Student: How does a binder grip a surface where flexible, oily methionines lie beside polar loops? It has to cover the greasy parts without stranding polar groups away from water. My example is an SCP2 domain-containing protein from Pseudomonadota.

The target sequence is: MAELGDITAIMAANEAFVPGRRIKFDFGADGVILLDGVAATVTNADEAAETTLKMTLDNFKALAKGKLNPTMAFMTGKIKLEGDMALAMQLQAVTAKIKL

The starting binder, a nanobody (VHH), is: DVQLVESGGGLVQPGGSLRLSCAASGFTGRVLAIGWFRQAPGKEREFIGAIILSDGIIYYAVSEKGRFTISRDNSKNTLYLQMNSLRPEDTAVYYCAALVLVGRDYTLIPKRYWGQGTLVTVSS

Predicted starting complex, target first:
């Protein structure tokens, strides 16, 4: 979708990755955003990541617009976390870099 | 370990009020939010509302049209759910839940913990 690409470009311009770590947002059929802190890139490549955050693209957009609180998204099950969870404390910093 | 104990459930007539309590214990500094869910017979568990502990902001499910109020007694570490104008469709098991960062070393996970639930029956 054109909107996914626009979001990805904004995140790439803001360097919305954690250095040395890979975090993937998995939107199912709508695609992925890979925050590649090893390559220092943000792409749509569906590659392995230490941490995968599963959610709908609509919920991701709500997060980015400040209309959905990340803690509430976890509380209500709108975000599912898979893989290495050491990055949970850094989600706030990543969310701040994706303000649309 | 975080433990959540609900109380205050029971039988109430339509139009009545009930206050549920959730006593939370075992806190570290890692509880992110505490809130209420309910599960009616044959239905999935439904979010009611929650408080974020870092700033005290309370979020309600859109469907809860001001009949339910969440409050907290910080001195007793107790979360309340005040339910007014109760209807038969409010009959459910009500659960207290907490979102907690858990883990060891570098592996912190946001995990939901559940109480055992308290039954609310709204019936003539």
């Amino acid at each position: 979708m054109a909107e996914l690409g626009d979001i990805t470009a904004i995140m790439a311009a803001n360097e919305a990755f954690v250095p040395g770590r890979r975090i993937k947002f998995d939107f199912g059929a709508d695609g992925v955003i890979l925050l590649d802190g090893v390559a220092a890139t943000v792409t749509n490549a569906d590659e392995a990541a230490e941490t995968t955050l599963k959610m709908t693209l609509d919920n991701f957009k709500a997060l980015a617009k400040g209309k959905l609180n990340p803690t509430m998204a976890f509380m209500t099950g709108k975000i599912k976390l898979e893989g290495d969870m050491a990055l949970a404390m850094q989600l706030q910093a990543v969310t701040a870099k994706i303000k649309l | 370990d975080v433990q959540l104990v609900e109380s205050g459930g029971g039988l109430v007539q339509p139009g009545g009020s009930l206050r549920l309590s959730c006593a939370a214990s075992g806190f570290t500094g890692r509880v992110l939010a505490i809130g209420w869910f309910r599960q009616a017979p044959g239905k999935e568990r439904e979010f009611i509302g929650a408080i974020i502990l870092s700033d005290g902001i309370i979020y309600y499910a859109v469907s809860e049209k001001g009949r339910f109020t969440i409050s907290r007694d910080n001195s007793k570490n107790t979360l309340y759910l005040q339910m007014n104008s109760l209807r038969p469709e409010d009959t459910a098991v009500y659960y207290c839940a907490a979102l907690v960062l858990v883990g060891r070393d570098y592996t912190l996970i946001p995990k939901r913990y559940w109480g055992q639930g308290t039954l609310v029956t709204v019936s003539s």

Tutor: We can compare each mutant with the best design so far, beginning with that one. All structures and outcomes here are a model's predictions, plausible but not verified by measurement. Residues are numbered sequentially along each chain, not by an antibody scheme.

Student: I'm tempted to drop Y59→D/L99→N from the panel. Would I miss a better binder?

Tutor: No, drop it; predicted binding falls sharply. In the starting binder, Y59 in CDR2 rests on target M72, and L99 in CDR3 lies against target T71, F74 and M75. The mutant cannot be placed reliably on the target. Losing hydrophobic surface is a likely cause, though the two mutations' effects can't be separated.

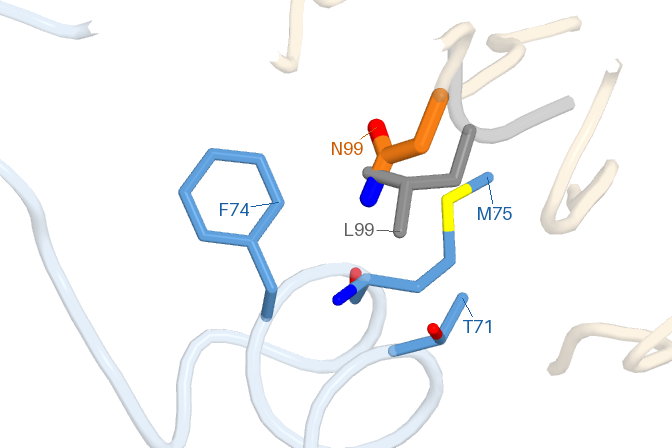
L99→N is shown with the old side chain in gray, the new one in orange, and target T71, F74 and M75 in blue. Dashes in these pictures mark polar contacts in a single prediction; the text counts only contacts that most of the models share.

Student: Should I prioritize L99→I when choosing which binders to make?

Tutor: No particular reason; modelled binding is about the same. Isoleucine meets target T71, F74 and M75 just as leucine does, suggesting that this patch accepts either branching pattern. Leucine stays.

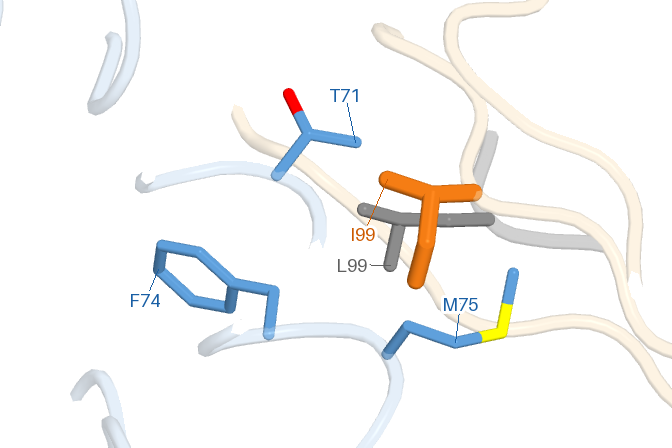
L99→I is shown with target T71, F74 and M75.

Student: I'm worried I34→E/I52→D might wreck binding. Should I be?

Tutor: No, it is predicted to enhance binding, and becomes the best design so far. In CDR2, I52 lies against target T71 and M72; D52 keeps T71 and hydrogen-bonds to target N69. Binder Y59 also gains a bond to N69, while framework F47 loses target M72. Position 34 in CDR1 only grazes target M75 either way. The new bonds plausibly help, but neither mutation is tested alone.

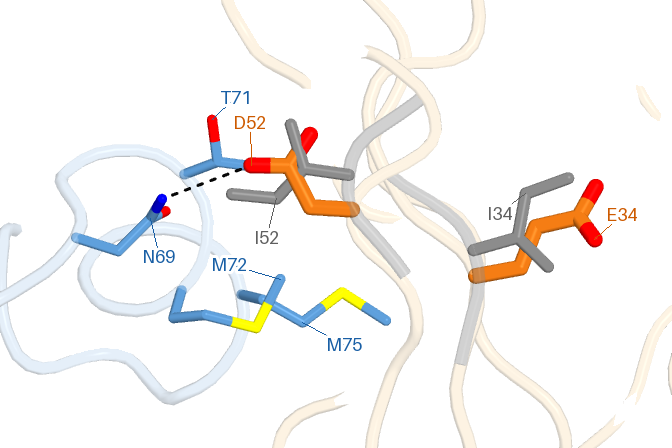
I52→D and I34→E are shown with target N69, T71, M72 and M75.

Student: Would leaving out Y106→G mean missing a better binder?

Tutor: Yes, keep it; computed binding improves, so it is carried forward. Neither residue at this CDR3 position has a lasting target contact, but neighboring T107 now meets target D84. Glycine's flexibility may let the loop settle more comfortably.

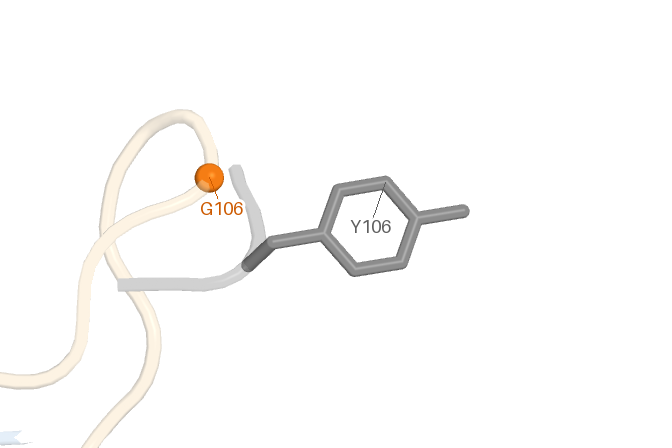
Y106→G is shown with the old binder laid onto the new pose and no target residue near enough to draw.

Student: Does L101→E deserve priority?

Tutor: No, move it down; predicted binding falls. L101 in CDR3 sits against target M85, whereas glutamate only brushes target M89. Binder P110 also loses M85, and binder L108 loses its backbone hydrogen bond to target D84, although L99 gains contact with target T71. A carboxylate is probably a poor cover for methionine.

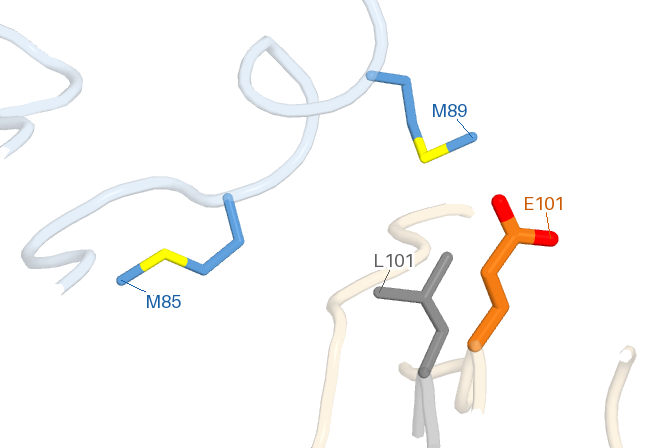
L101→E is shown with target M85 and M89.

Student: Should I be concerned about T107→R?

Tutor: No, it is expected to strengthen binding, and joins the best design so far. Both threonine and arginine at this CDR3 position contact target D84. Positive charge near that aspartate may help, though no salt bridge is evident and the contacts alone don't explain the gain.

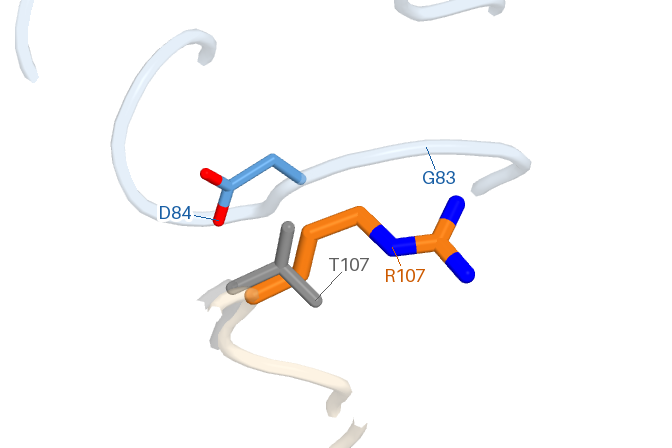
T107→R is shown with target G83 and D84.

Student: If I skip L99→E, am I passing up an improvement?

Tutor: No, skip it; modelled binding is far worse. Leucine presses against target F74 and M75, which glutamate hardly reaches, and binder P110 loses F74 too. Binder A33 gains contact with M75 and binder R112 bonds to the F74 backbone, apparently without compensating. This hydrophobic patch seems a costly place for a charge.

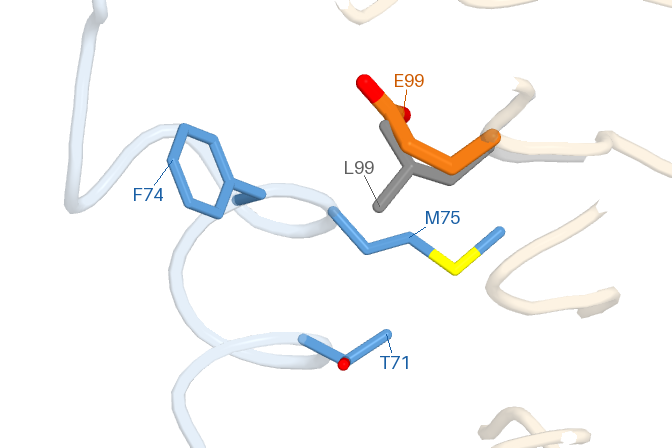
L99→E is shown with target T71, F74 and M75.

Student: Should Y59→F go near the top of my list?

Tutor: There's no special reason; predicted binding hardly changes. Phenylalanine keeps the ring against target N69 and M72 but gives up the hydrogen bond to N69. That suggests the hydroxyl adds little, perhaps because water is an equally good partner. Tyrosine stays.

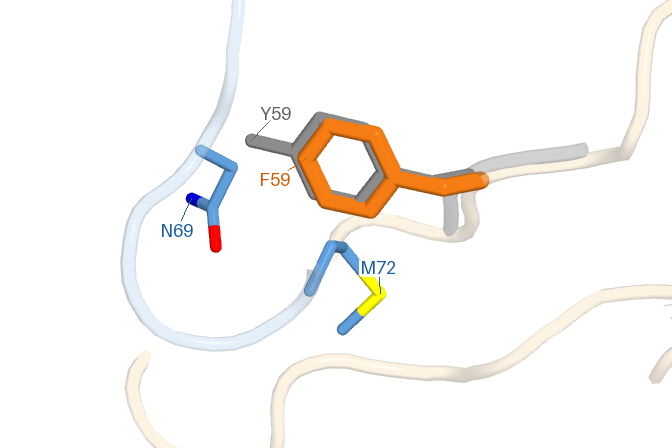
Y59→F is shown with target N69 and M72.

Student: Is there reason to worry about A97→Y?

Tutor: Yes, binding is predicted to worsen greatly. Alanine, at the base of CDR3, scarcely meets target M75, while tyrosine lies against it and hydrogen-bonds to its backbone. Binder A33 gains M75 as well, but binder F37 and R112 lose their packing there. The large ring probably crowds out an arrangement that already fits.

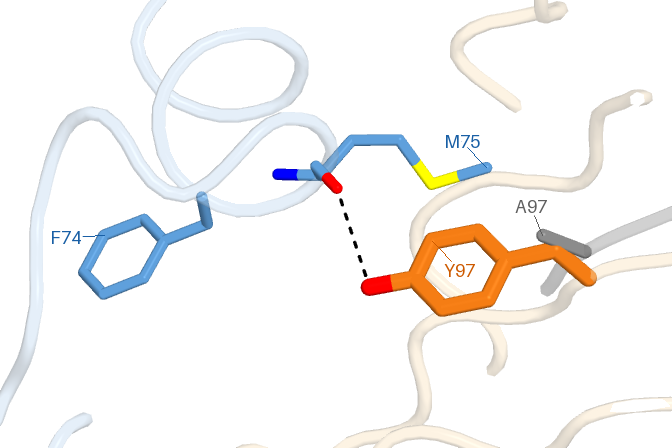
A97→Y is shown with target F74 and M75.

Student: Would cutting L108→P/I109→T cost me a better binder?

Tutor: No, cut it; computed binding drops steeply. In CDR3, the backbone of L108 hydrogen-bonds to target D84 and to the backbone of target M85. Proline merely skims M85, and binder R107 loses D84. Position 109 trades a faint contact with target G83 for one with L81. Proline's lack of a backbone NH could explain the loss, although the pair doesn't isolate it.

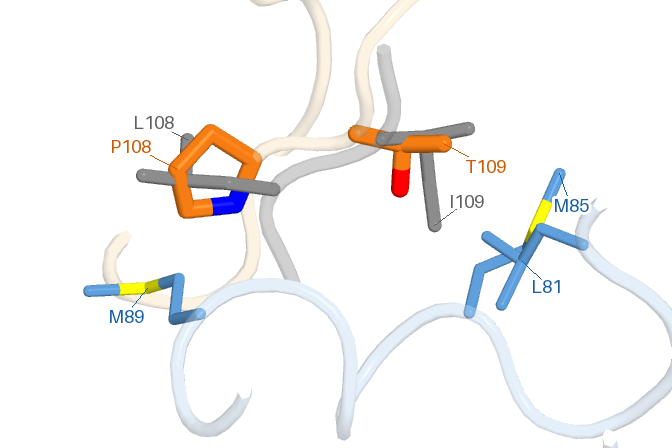
L108→P/I109→T is shown with target L81, M85 and M89, the old binder laid onto the new pose.

Student: Is L32→Y/L108→V one to make early?

Tutor: No, put it aside; predicted binding is much weaker. Valine keeps the backbone bond with target M85 and contacts target L87, but loses the bond to D84. In CDR1, L32 grazes target T71, and tyrosine grazes T71 and Q90. Binder L99 gains T71. The missing bond may matter, but this mutant alone can't divide the blame.

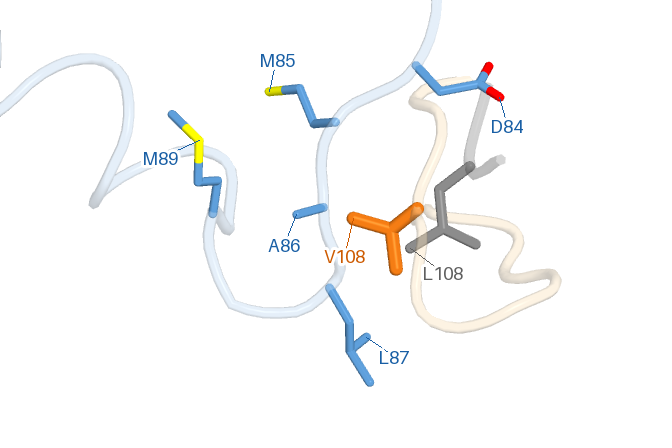
L108→V is shown with target D84, M85, A86, L87 and M89.

Student: Need I be nervous about G35→P?

Tutor: Yes, expect a large loss of binding. Glycine in CDR1 only just reaches target M75. Proline sits against it, but binder A50 loses M75 and binder P110 loses target F74. Proline's constrained backbone may distort this part of the nanobody.

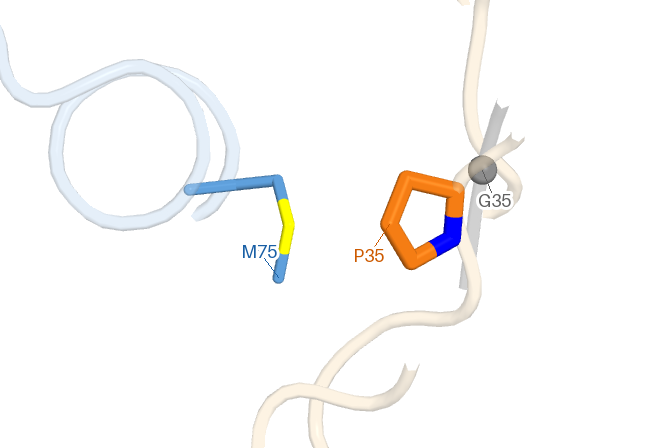
G35→P is shown with target M75.

Student: Suppose I drop R107→N. Do I miss a gain?

Tutor: No, modelled binding declines sharply. Arginine rests against target D84, while asparagine makes only glancing contact. Binder L108 loses both backbone bonds, to target D84 and M85, and binder L101 loses M85. The side chain at 107 seems to help hold this whole stretch of CDR3 in place.

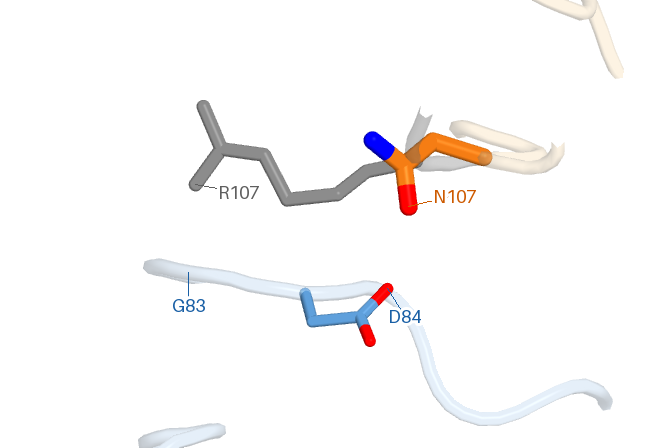
R107→N is shown with target G83 and D84.

Student: Should I favor L32→Y on its own?

Tutor: No, predicted binding falls. Like leucine, tyrosine hardly meets target T71, and it adds only a faint touch on target M89, while binder L99 loses target M75. The ring may disturb nearby packing. The loss is smaller than with L32→Y/L108→V, suggesting that valine adds harm in that pair.

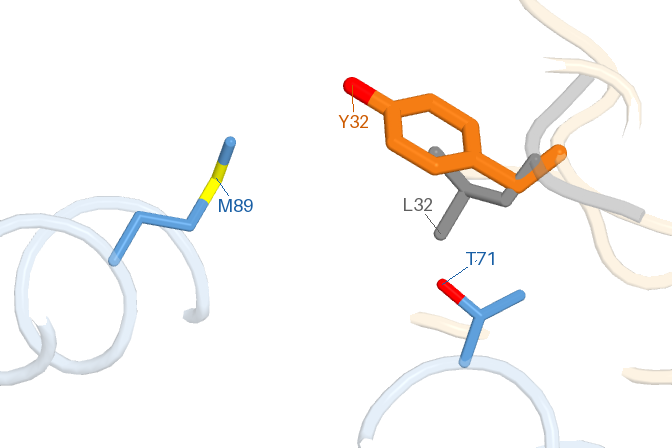
L32→Y is shown with target T71 and M89.

Student: Could G35→A/R107→K spoil binding?

Tutor: It is predicted to leave binding about where it is. Lysine contacts target D84 as arginine does, consistent with either long, positive side chain serving. Alanine meets target M75 more fully than glycine, while binder A50 loses it. Neither mutation is carried forward.

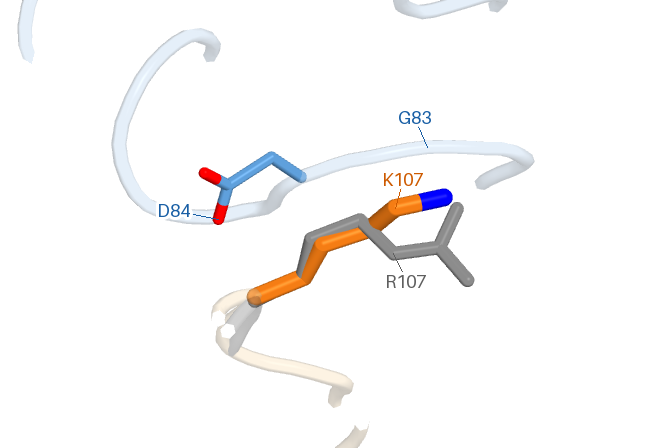
R107→K is shown with target G83 and D84.

Student: Would I overlook a better binder by omitting L32→I?

Tutor: No, its computed binding is about the same. Isoleucine settles against target T71, which leucine only brushes, but the closer contact brings no clear benefit. Leucine remains.

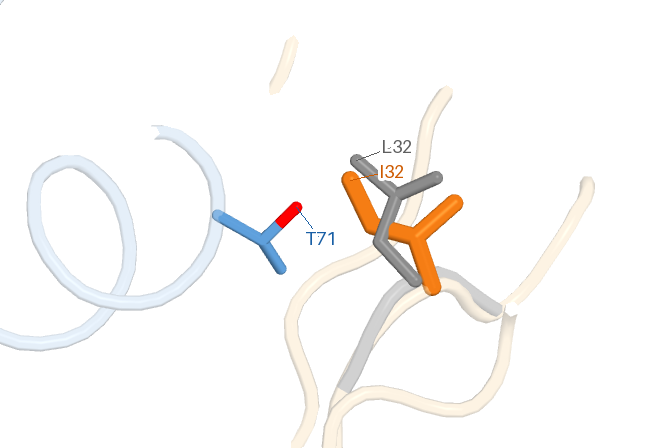
L32→I is shown with target T71.

Student: Is G35→A alone worth prioritizing?

Tutor: Not especially; predicted binding is essentially unchanged, so glycine stays. Again alanine gains packing against target M75 as binder A50 loses it, apparently an even trade. Since a methyl group is tolerated, proline's penalty probably comes from its ring and backbone constraints.

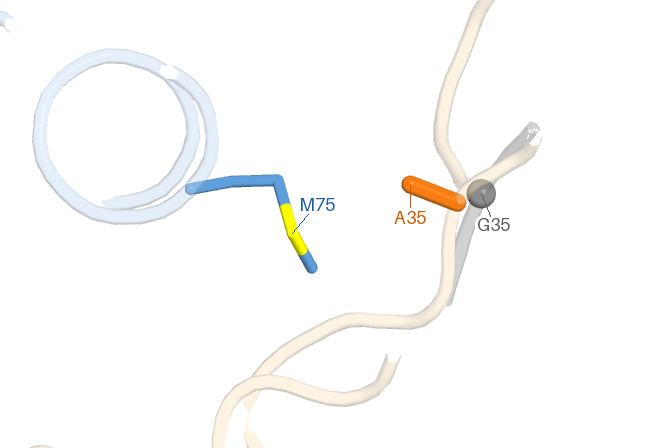
G35→A is shown with target M75.

Student: I'm uneasy about I109→E. Should I be?

Tutor: No, it seems to leave modelled binding alone, and it isn't adopted. Both residues at this CDR3 position just skim target G83, so the charge can probably stay in water.

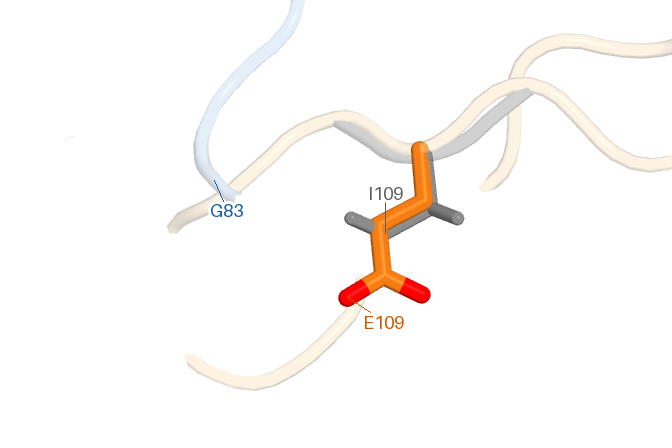
I109→E is shown with target G83.

Student: Which design comes out best overall?

Tutor: The one carrying I34→E/I52→D/Y106→G/T107→R. It is predicted to bind far better than the start, with moderate confidence in the modelled interface.

Its sequence is: DVQLVESGGGLVQPGGSLRLSCAASGFTGRVLAEGWFRQAPGKEREFIGAIDLSDGIIYYAVSEKGRFTISRDNSKNTLYLQMNSLRPEDTAVYYCAALVLVGRDGRLIPKRYWGQGTLVTVSS

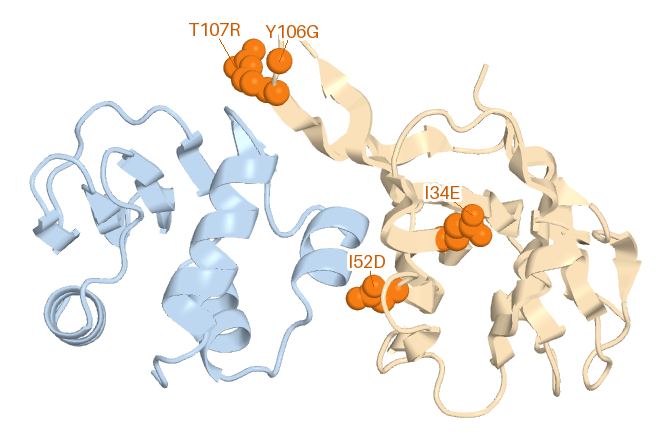
The final complex is shown with the target in pale blue, the binder in pale orange, and side chains that differ from the start as orange spheres.

Student: So what does this target want from a binder?

Tutor: The predictions favor hydrophobic cover for target M72, F74, M75 and M85, with polar partners for the adjoining loops. Binder F37, A50, L99 and R112 surround M75, with R112 also bonding to its backbone. Binder F47 meets target T76, P110 meets target F74 and L81, and L101 covers target M85. Leucine or isoleucine suits binder position 99, and tyrosine or phenylalanine suits 59, over target M72.

At the loops, they favor binder D52, introduced together with E34, bonding to target N69, and arginine or lysine at 107 beside target D84. They also favor glycine at binder position 106 and an L108 backbone able to bond with target D84 and M85.

They argue against glutamate at binder positions 99 or 101, tyrosine at 32 or 97, asparagine at 107, and proline at 35 and probably 108. An added contact is no assurance of better predicted binding, especially when it displaces packing that is already there.